Designing a minibinder against an HTH hxlR-type domain-containing protein

A phenylalanine on one of the target's helices is the landmark of this site, with leucine and glutamine side chains from the starting binder gathered against it. The target is a bacterial HTH hxlR-type domain-containing protein, and the binder is a 73-residue minibinder. All structures and binding effects here are computed, and experiments would be needed to confirm them.

Target sequence: MADQYPSRSDCPINYALESFGDKWTLLIIRDLMFNAKQSFGELLTSPEKISTNILTDRLKSLEATGIISREVCADNRSKCVYSLTAKGRDLLPIMLEITQWSARHYKDVSTPAAFLKRLDEDKAGVIRQIKAMWDDQQKP

Starting binder: SPPPIDLSKMSGNDKEFDKDFEYFMKAVKGYPISEEIREAVEDIEELMKKGGPDMALTRLQMRLLLIEIEKAN

Predicted complex (target, then binder):
Amino acid sequence: MADQYPSRSDCPINYALESFGDKWTLLIIRDLMFNAKQSFGELLTSPEKISTNILTDRLKSLEATGIISREVCADNRSKCVYSLTAKGRDLLPIMLEITQWSARHYKDVSTPAAFLKRLDEDKAGVIRQIKAMWDDQQKP
Amino acid sequence: SPPPIDLSKMSGNDKEFDKDFEYFMKAVKGYPISEEIREAVEDIEELMKKGGPDMALTRLQMRLLLIEIEKAN
Repeated sequence: MADQYPSRSDCPINYALESFGDKWTLLIIRDLMFNAKQSFGELLTSPEKISTNILTDRLKSLEATGIISREVCADNRSKCVYSLTAKGRDLLPIMLEITQWSARHYKDVSTPAAFLKRLDEDKAGVIRQIKAMWDDQQKP
Repeated sequence: SPPPIDLSKMSGNDKEFDKDFEYFMKAVKGYPISEEIREAVEDIEELMKKGGPDMALTRLQMRLLLIEIEKAN
């Protein structure tokens, strides 16, 4: 429901900004989506050097907006597993568009050239491959 | 015969990135690969030689390539 957080306007771009428009939230989503990270400790090892306070706050916001879910380990309650929800996984095409935009506008991005070429030639195929990989990771 | 590909040997831990690349290269060398896959592997090798690769998307690419290699064999 749109009432969970006060909104400055009903513009869809504003809703996106309120969800992930800061310097950290998309990087957390990147790590969950692309880097197979799941734990607080793993997410804290970001090369951008996110602080514990910021990571804590952003994970709370992401959970409250339904972009991630949090599962507490029964055997170790100090460990939580974070994962993208369906709403969060719907950000995959957006994350790939951001990747492509940055690669066009910044010199010498450190992303494999063949990956960027595949994005340019068959983004739908890349999306299907990533989704298939996600499905295989959940099979027993 | 080459050892089976085991994606669980690749982690999300940034301190393990060089180890993940070593496993990737060992696994790739064990199988025949298409020209397209070979070019993608060479791109990753060049990034590693240059230093400072994007760890998230490079790991993603390594995983996707291993899945493609396993399906072809």

That phenylalanine is the target's Phe115, which forms a hydrophobic surface with Phe34, Ile130 and Met133. The binder lays helix 3 along it, while helix 2 and the following loop meet the target's Ser110 to Pro112 loop. Elsewhere, binder Asp14 makes a salt bridge with target Lys37.

In round 1, the binder bearing L47R is predicted to stick to the target worse than the starting design. Leu47, on binder helix 2, rests against target Ser110, Thr111 and Pro112, whereas arginine keeps only Ser110. Binder Ile44 and Thr58 also lose Pro112. Binder Asp43 gains contacts nearby, but these apparently cannot replace the nonpolar packing, so leucine stays.

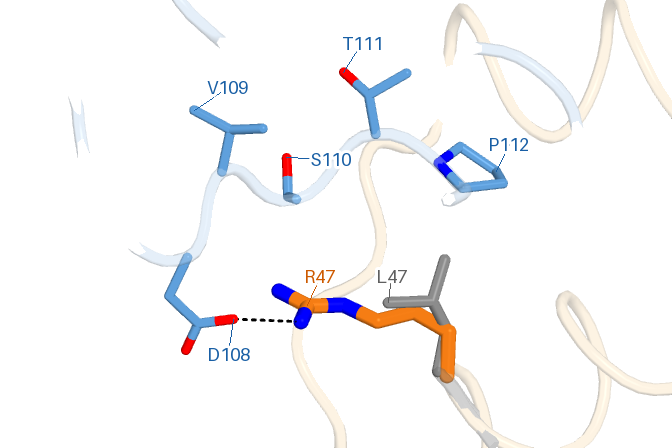
L47R beside target Ser110, Thr111 and Pro112, with the old side chain in gray, the new one in orange and target residues in blue. The close-ups each come from a single predicted structure, whose polar contacts are dashed; some don't hold up in repeat predictions, and the text doesn't count them.

Round 2 puts P3I and K71E on the binder, and predicted binding is flat. Neither the loop position nor the helix 3 position holds a steady contact with the target before or after, which may be why even a charge reversal goes unnoticed. Neither substitution is kept.

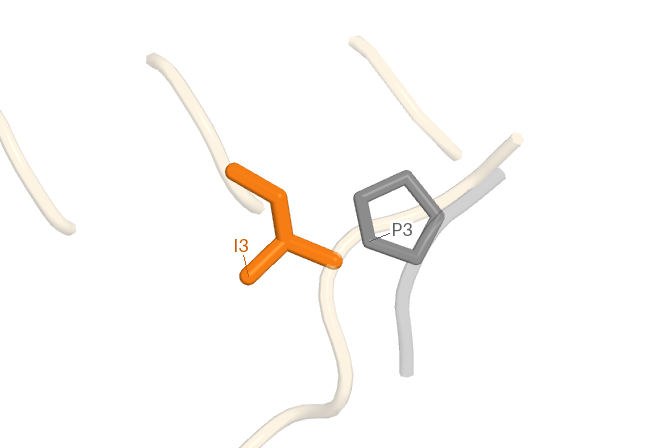
P3I on the binder, with no target residue close enough to draw.

Round 3 tries R59K, which seems to help modelled binding, and this becomes the best design so far. Arg59 on binder helix 3 hydrogen bonds to target Asn35, which lysine only grazes. Meanwhile binder Asp14 gains a backbone hydrogen bond to target Thr45, though it also comes near the like-charged Asp31. The benefit may be indirect, since the lysine's own contacts do not explain it.

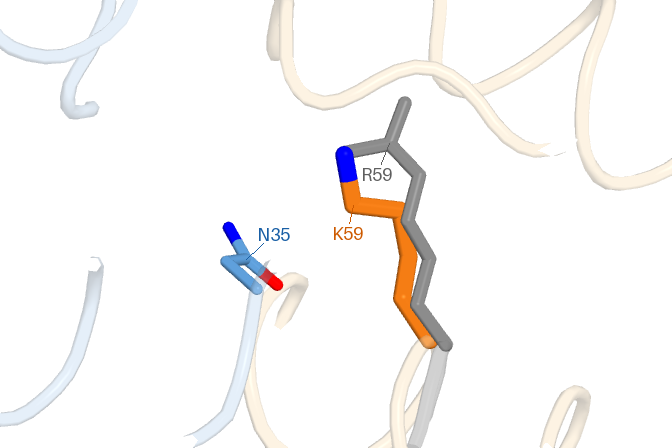
R59K beside target Asn35.

In round 4, L64H is expected to leave the binder far less able to bind than the best design so far. Leu64 on binder helix 3 lies against target Gln129 and Ile130, and its backbone hydrogen bonds to Gln129. The histidine variant cannot be placed reliably on the target, so a poor fit for the polar ring is only an inference. Leucine is retained.

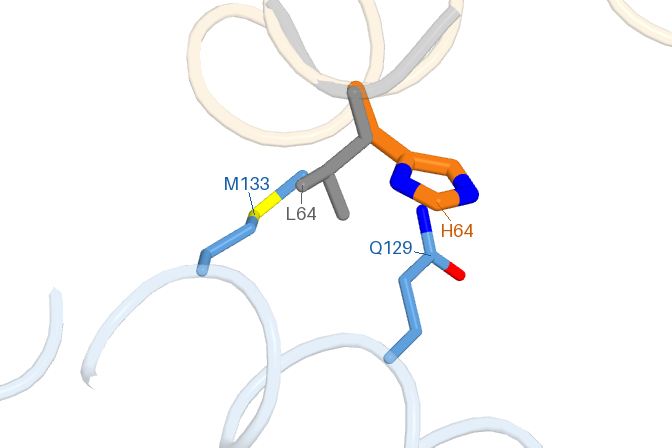
L64H near target Gln129 and Met133, with the old binder laid onto the new pose.

The V41A variant of round 5 is a weaker predicted binder and is dropped. Neither residue at this helix 2 position touches the target steadily, yet binder Asp14 loses its hold on target Thr45. Perhaps the larger valine supports the binder's own fold and so helps position that loop.

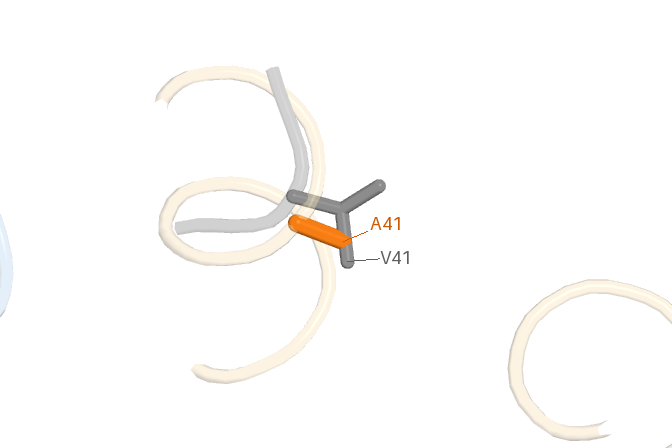
V41A on the binder, with no target residue within drawing range.

Under D14E, in round 6, computed binding is worse. Glutamate in this binder loop keeps the salt bridge to target Lys37 and the hydrogen bond to Asn35, but loses the backbone hydrogen bond to Thr45. Binder Gln61 also comes off target Pro112. The charge is unchanged, so the extra methylene is the likely problem, and aspartate stays.

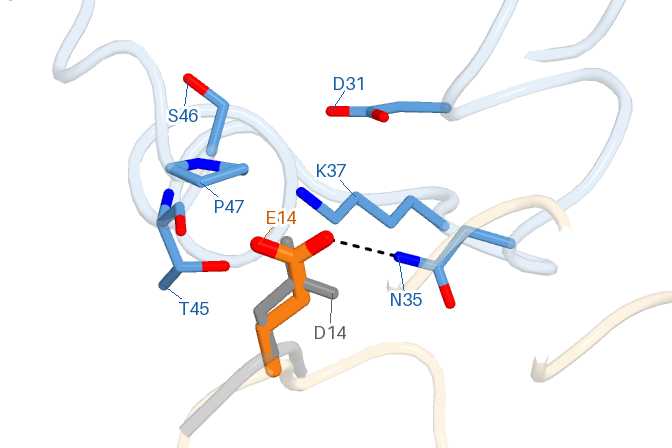
D14E among target Asp31, Asn35, Lys37 and Thr45.

In round 7, the binder bearing A56L is predicted to hold the target far less well. Ala56, near the start of binder helix 3, sits against target Arg30. Leucine reaches Asn35 too, but binder Leu57 loses target Phe115 and binder Thr58 loses target Pro112. The added bulk probably props the helix away from its seat, and the substitution is discarded.

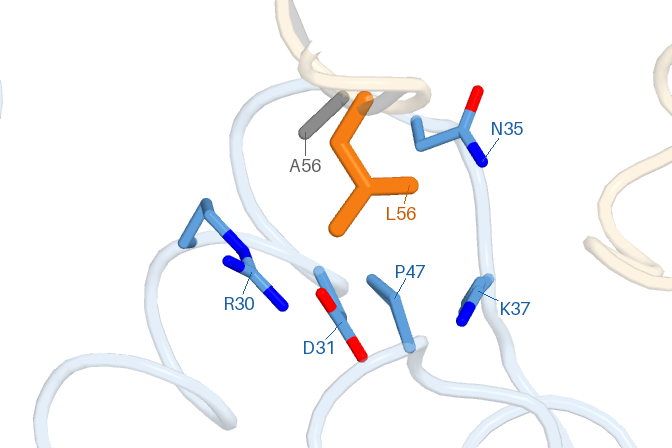
A56L near target Arg30, Asp31 and Asn35.

Round 8 brings L57V, and predicted binding goes down. At this binder helix 3 position, valine meets target Phe34, Thr111 and Phe115 just as leucine does, so the contacts do not explain the loss. A shorter, beta-branched side chain may fill the space less well or suit the helix less. Valine is not kept.

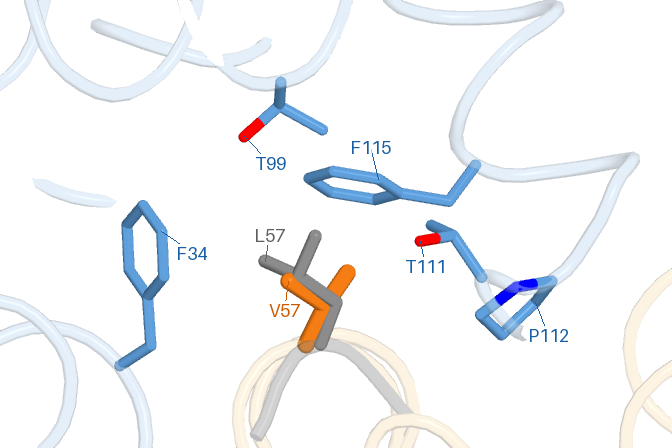
L57V among target Phe34, Thr99, Thr111 and Phe115.

Round 9 pairs D14T with R63L, which seems to hurt modelled binding badly. Beforehand, binder Asp14 pairs with target Lys37, while Arg63 on binder helix 3 leans on target Met133 and hydrogen bonds to the backbone of Phe34. Both charges are removed, and the variant has no dependable bound arrangement. The blame cannot be divided, and both substitutions are dropped.

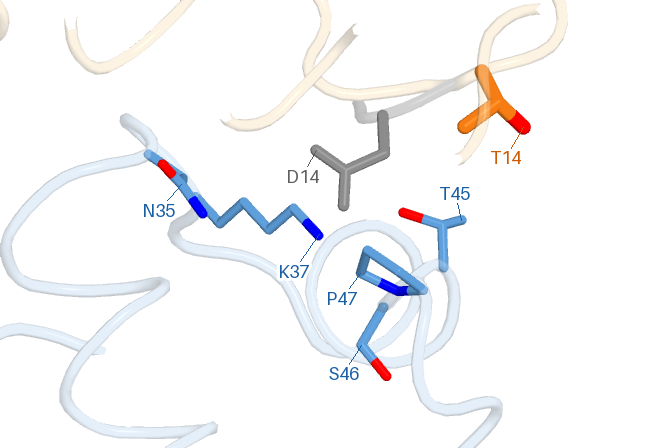
D14T near target Asn35, Lys37 and Thr45.

In round 10, G12S is expected to leave the binder less able to bind. Gly12, in a binder loop, only brushes the target around Asn35, Lys37 and Glu42, and serine does much the same. However, binder Asp14 loses its packing and backbone hydrogen bond with target Thr45. Glycine may allow a loop shape that serine disfavors, and it stays.

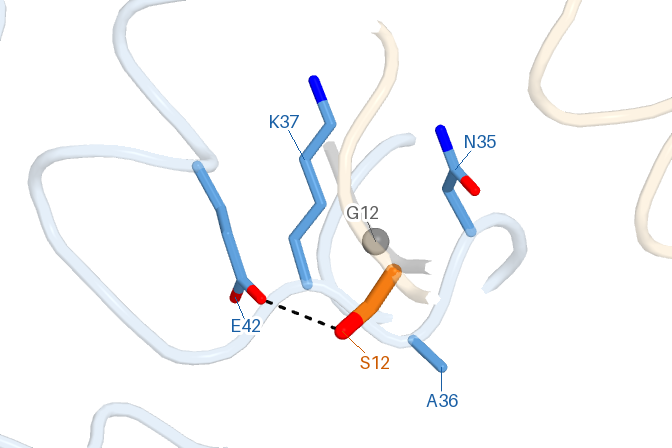
G12S near target Asn35, Ala36, Lys37 and Glu42.

The L57H variant of round 11 is a stronger predicted binder and becomes the best design so far. Histidine keeps leucine's packing against target Phe34, Thr111 and Phe115, and also reaches Thr99 and hydrogen bonds to it. A flat ring with polar nitrogens plausibly suits a pocket lined with both aromatics and hydroxyls. Other contacts shift too: binder Ala56 gains a backbone hydrogen bond to target Asn35, while binder Asp14 and Leu64 lose their bonds to target Asn35 and Gln129, respectively.

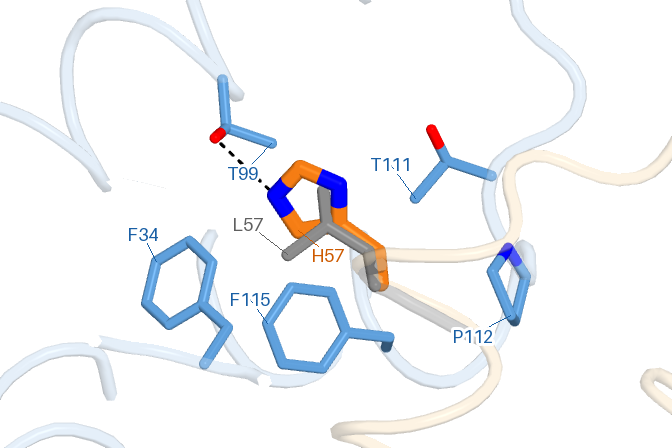
L57H among target Phe34, Thr99, Thr111 and Phe115.

Under G52N and Q61F, in round 12, computed binding is better, and both are carried forward. In the binder loop, Asn52 keeps glycine's backbone hydrogen bond to target Ser110. On binder helix 3, Gln61 meets only target Phe115, whereas phenylalanine also covers Pro112, Ala114 and Arg118. Binder Glu36 gains a salt bridge to that arginine. It is tempting to credit the ring, but this round cannot separate the substitutions.

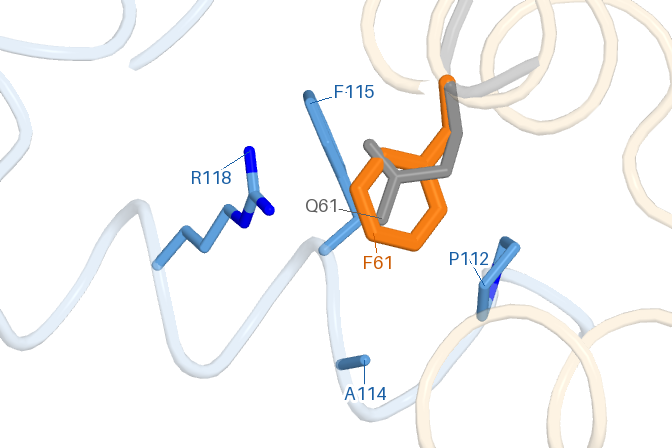
Q61F beside target Pro112, Ala114, Phe115 and Arg118.

In round 13, the binder bearing S11R and D54S is predicted to stick worse than the best design so far. Binder loop position 11 makes only glancing contact either way. At loop position 54, serine preserves the backbone hydrogen bonds to target Ser110, but gives up aspartate's packing on Ser110 and Thr111 and its hydrogen bond to Thr111. That looks the likelier cause, though it is not isolated. Neither is kept.

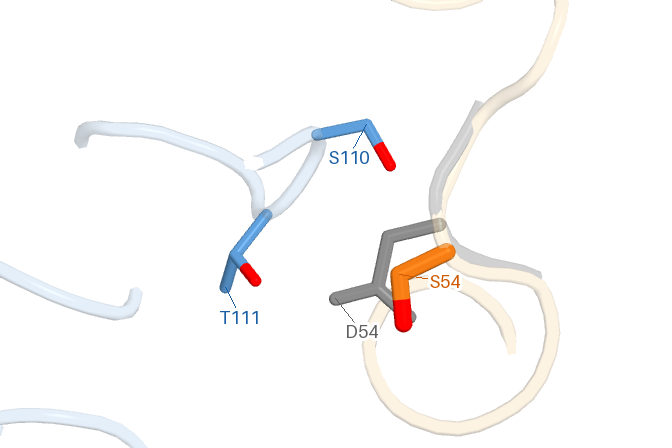
D54S beside target Ser110 and Thr111.

Round 14 puts L64D on the binder, and predicted binding falls steeply. Aspartate still meets target Gln129 and even gains a backbone hydrogen bond to it, but loses Ile130. A short, charged side chain is probably costly beside that hydrocarbon. Taken with the histidine result, this suggests a need for nonpolar packing, and leucine stays.

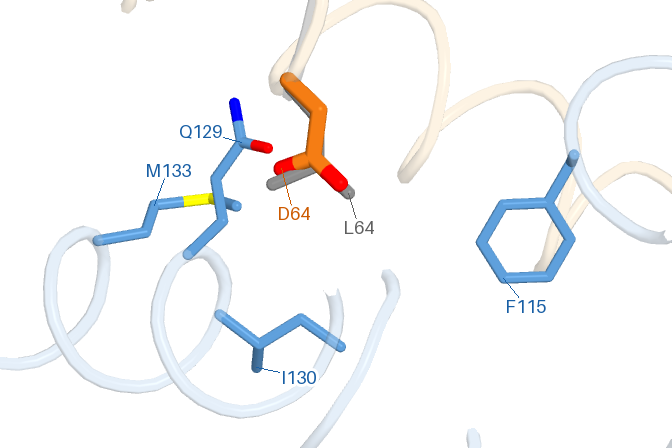
L64D among target Phe115, Gln129, Ile130 and Met133.

Round 15 tries the reversal F61Q, which seems not to matter for modelled binding. Glutamine retreats to target Phe115 alone, and the salt bridge from binder Glu36 to target Arg118 disappears. The ring's extra contacts therefore appear dispensable, hinting that G52N contributes to the gain in round 12. With no improvement from reverting, the binder keeps Phe61.

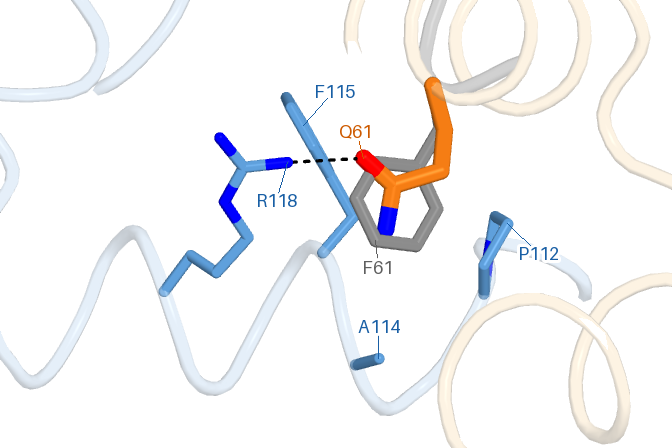
F61Q beside target Pro112, Ala114, Phe115 and Arg118.

In round 16, I44V is expected to leave the binder about as able to bind as before. Ile44 on binder helix 2 presses on target Pro112, which the shorter valine hardly reaches. That contact seems to contribute little by itself, and isoleucine remains.

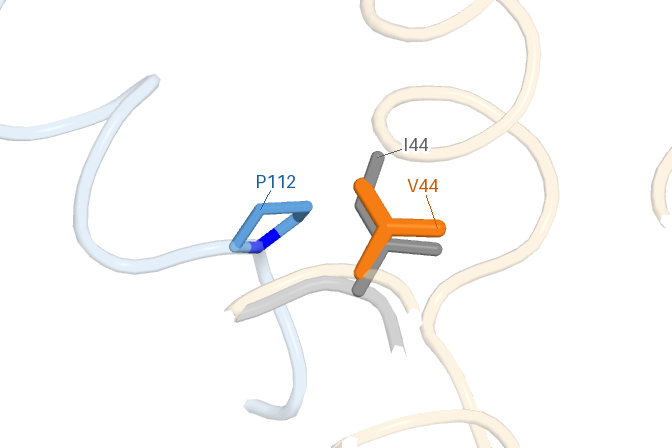
I44V beside target Pro112.

The variant with N52K and I67T, in round 17, is much like the best design so far in predicted binding. Binder Lys52 keeps the hydrogen bond to target Ser110, as one might expect of a bond made by the backbone. On binder helix 3, threonine nearly loses isoleucine's contact with target Met133. Both changes look tolerable unless their effects cancel, and neither is adopted.

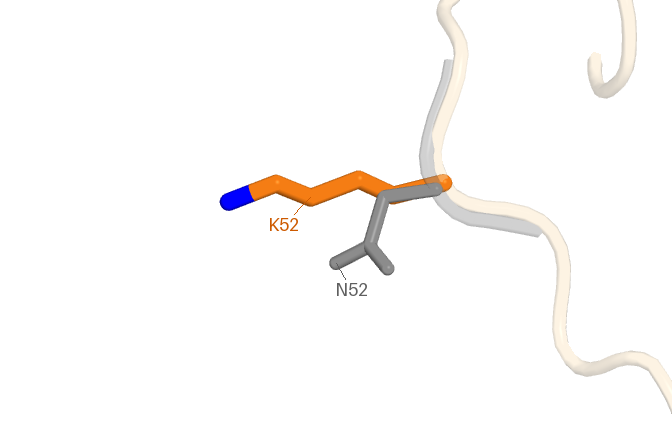
N52K on the binder, with no target residue near enough to show.

Under I67M, in round 18, computed binding is essentially unaffected. Methionine keeps target Met133 and adds Ala132, and binder Leu60 also picks up Met133. The broader nonpolar contact brings no evident benefit, so isoleucine stays.

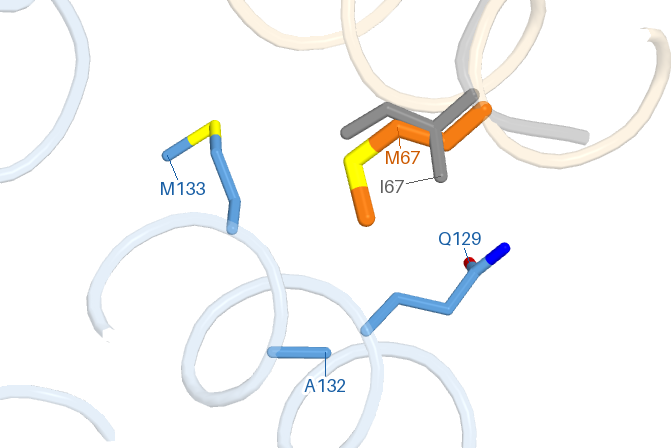
I67M near target Gln129, Ala132 and Met133.

In round 19, the binder bearing L65I is predicted to stick about as well as the best design so far. Leu65 on binder helix 3 only skims target Arg118, and isoleucine makes no lasting contact, so there is probably little to lose. The substitution is not kept.

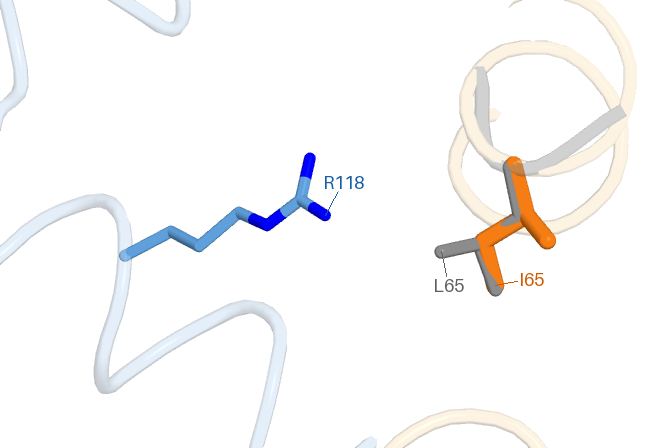
L65I near target Arg118.

The best design overall is the one from round 12, carrying G52N, L57H, R59K and Q61F. It is predicted to bind far better than the starting design, and its interface is modelled with confidence.

Final binder: SPPPIDLSKMSGNDKEFDKDFEYFMKAVKGYPISEEIREAVEDIEELMKKGNPDMAHTKLFMRLLLIEIEKAN

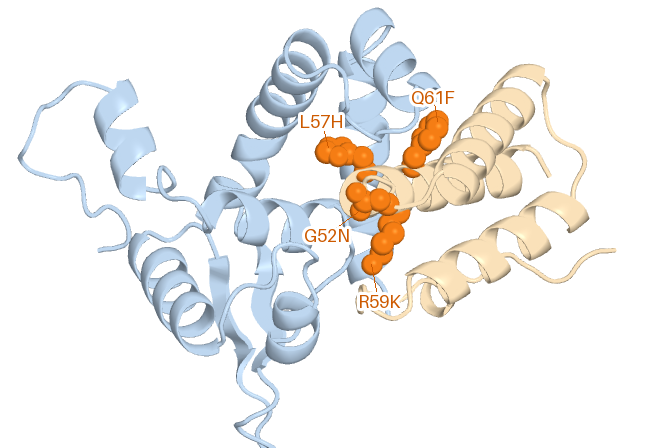
The whole final complex, with the target in pale blue, the binder in pale orange and side chains that differ from the start as orange spheres.

For this target, the predictions favor a binder whose helix 3 sits closely on target Phe34, Phe115 and Ile130. That means a small residue at binder position 56, a histidine at 57 that can both pack and hydrogen bond to target Thr99, and a nonpolar leucine at 64. Binder Leu60 lies on the same surface but is untested, and lysine is preferred to arginine at 59.

Around that helix, the predictions favor binder Leu47 and probably Asp54 against the target's Ser110 to Pro112 loop, along with binder Gly12 and Asp14 in the loop facing target Lys37 and Thr45. Binder Asn52 and Phe61 help as a pair, though the ring appears optional, and positions 44, 65 and 67 tolerate the changes tried. The things to avoid on the binder are bulk at 56, valine at 57, polar or charged residues at 64, arginine at 47, a longer acid at 14, and trimming Val41, which seems to matter even without a steady contact to the target.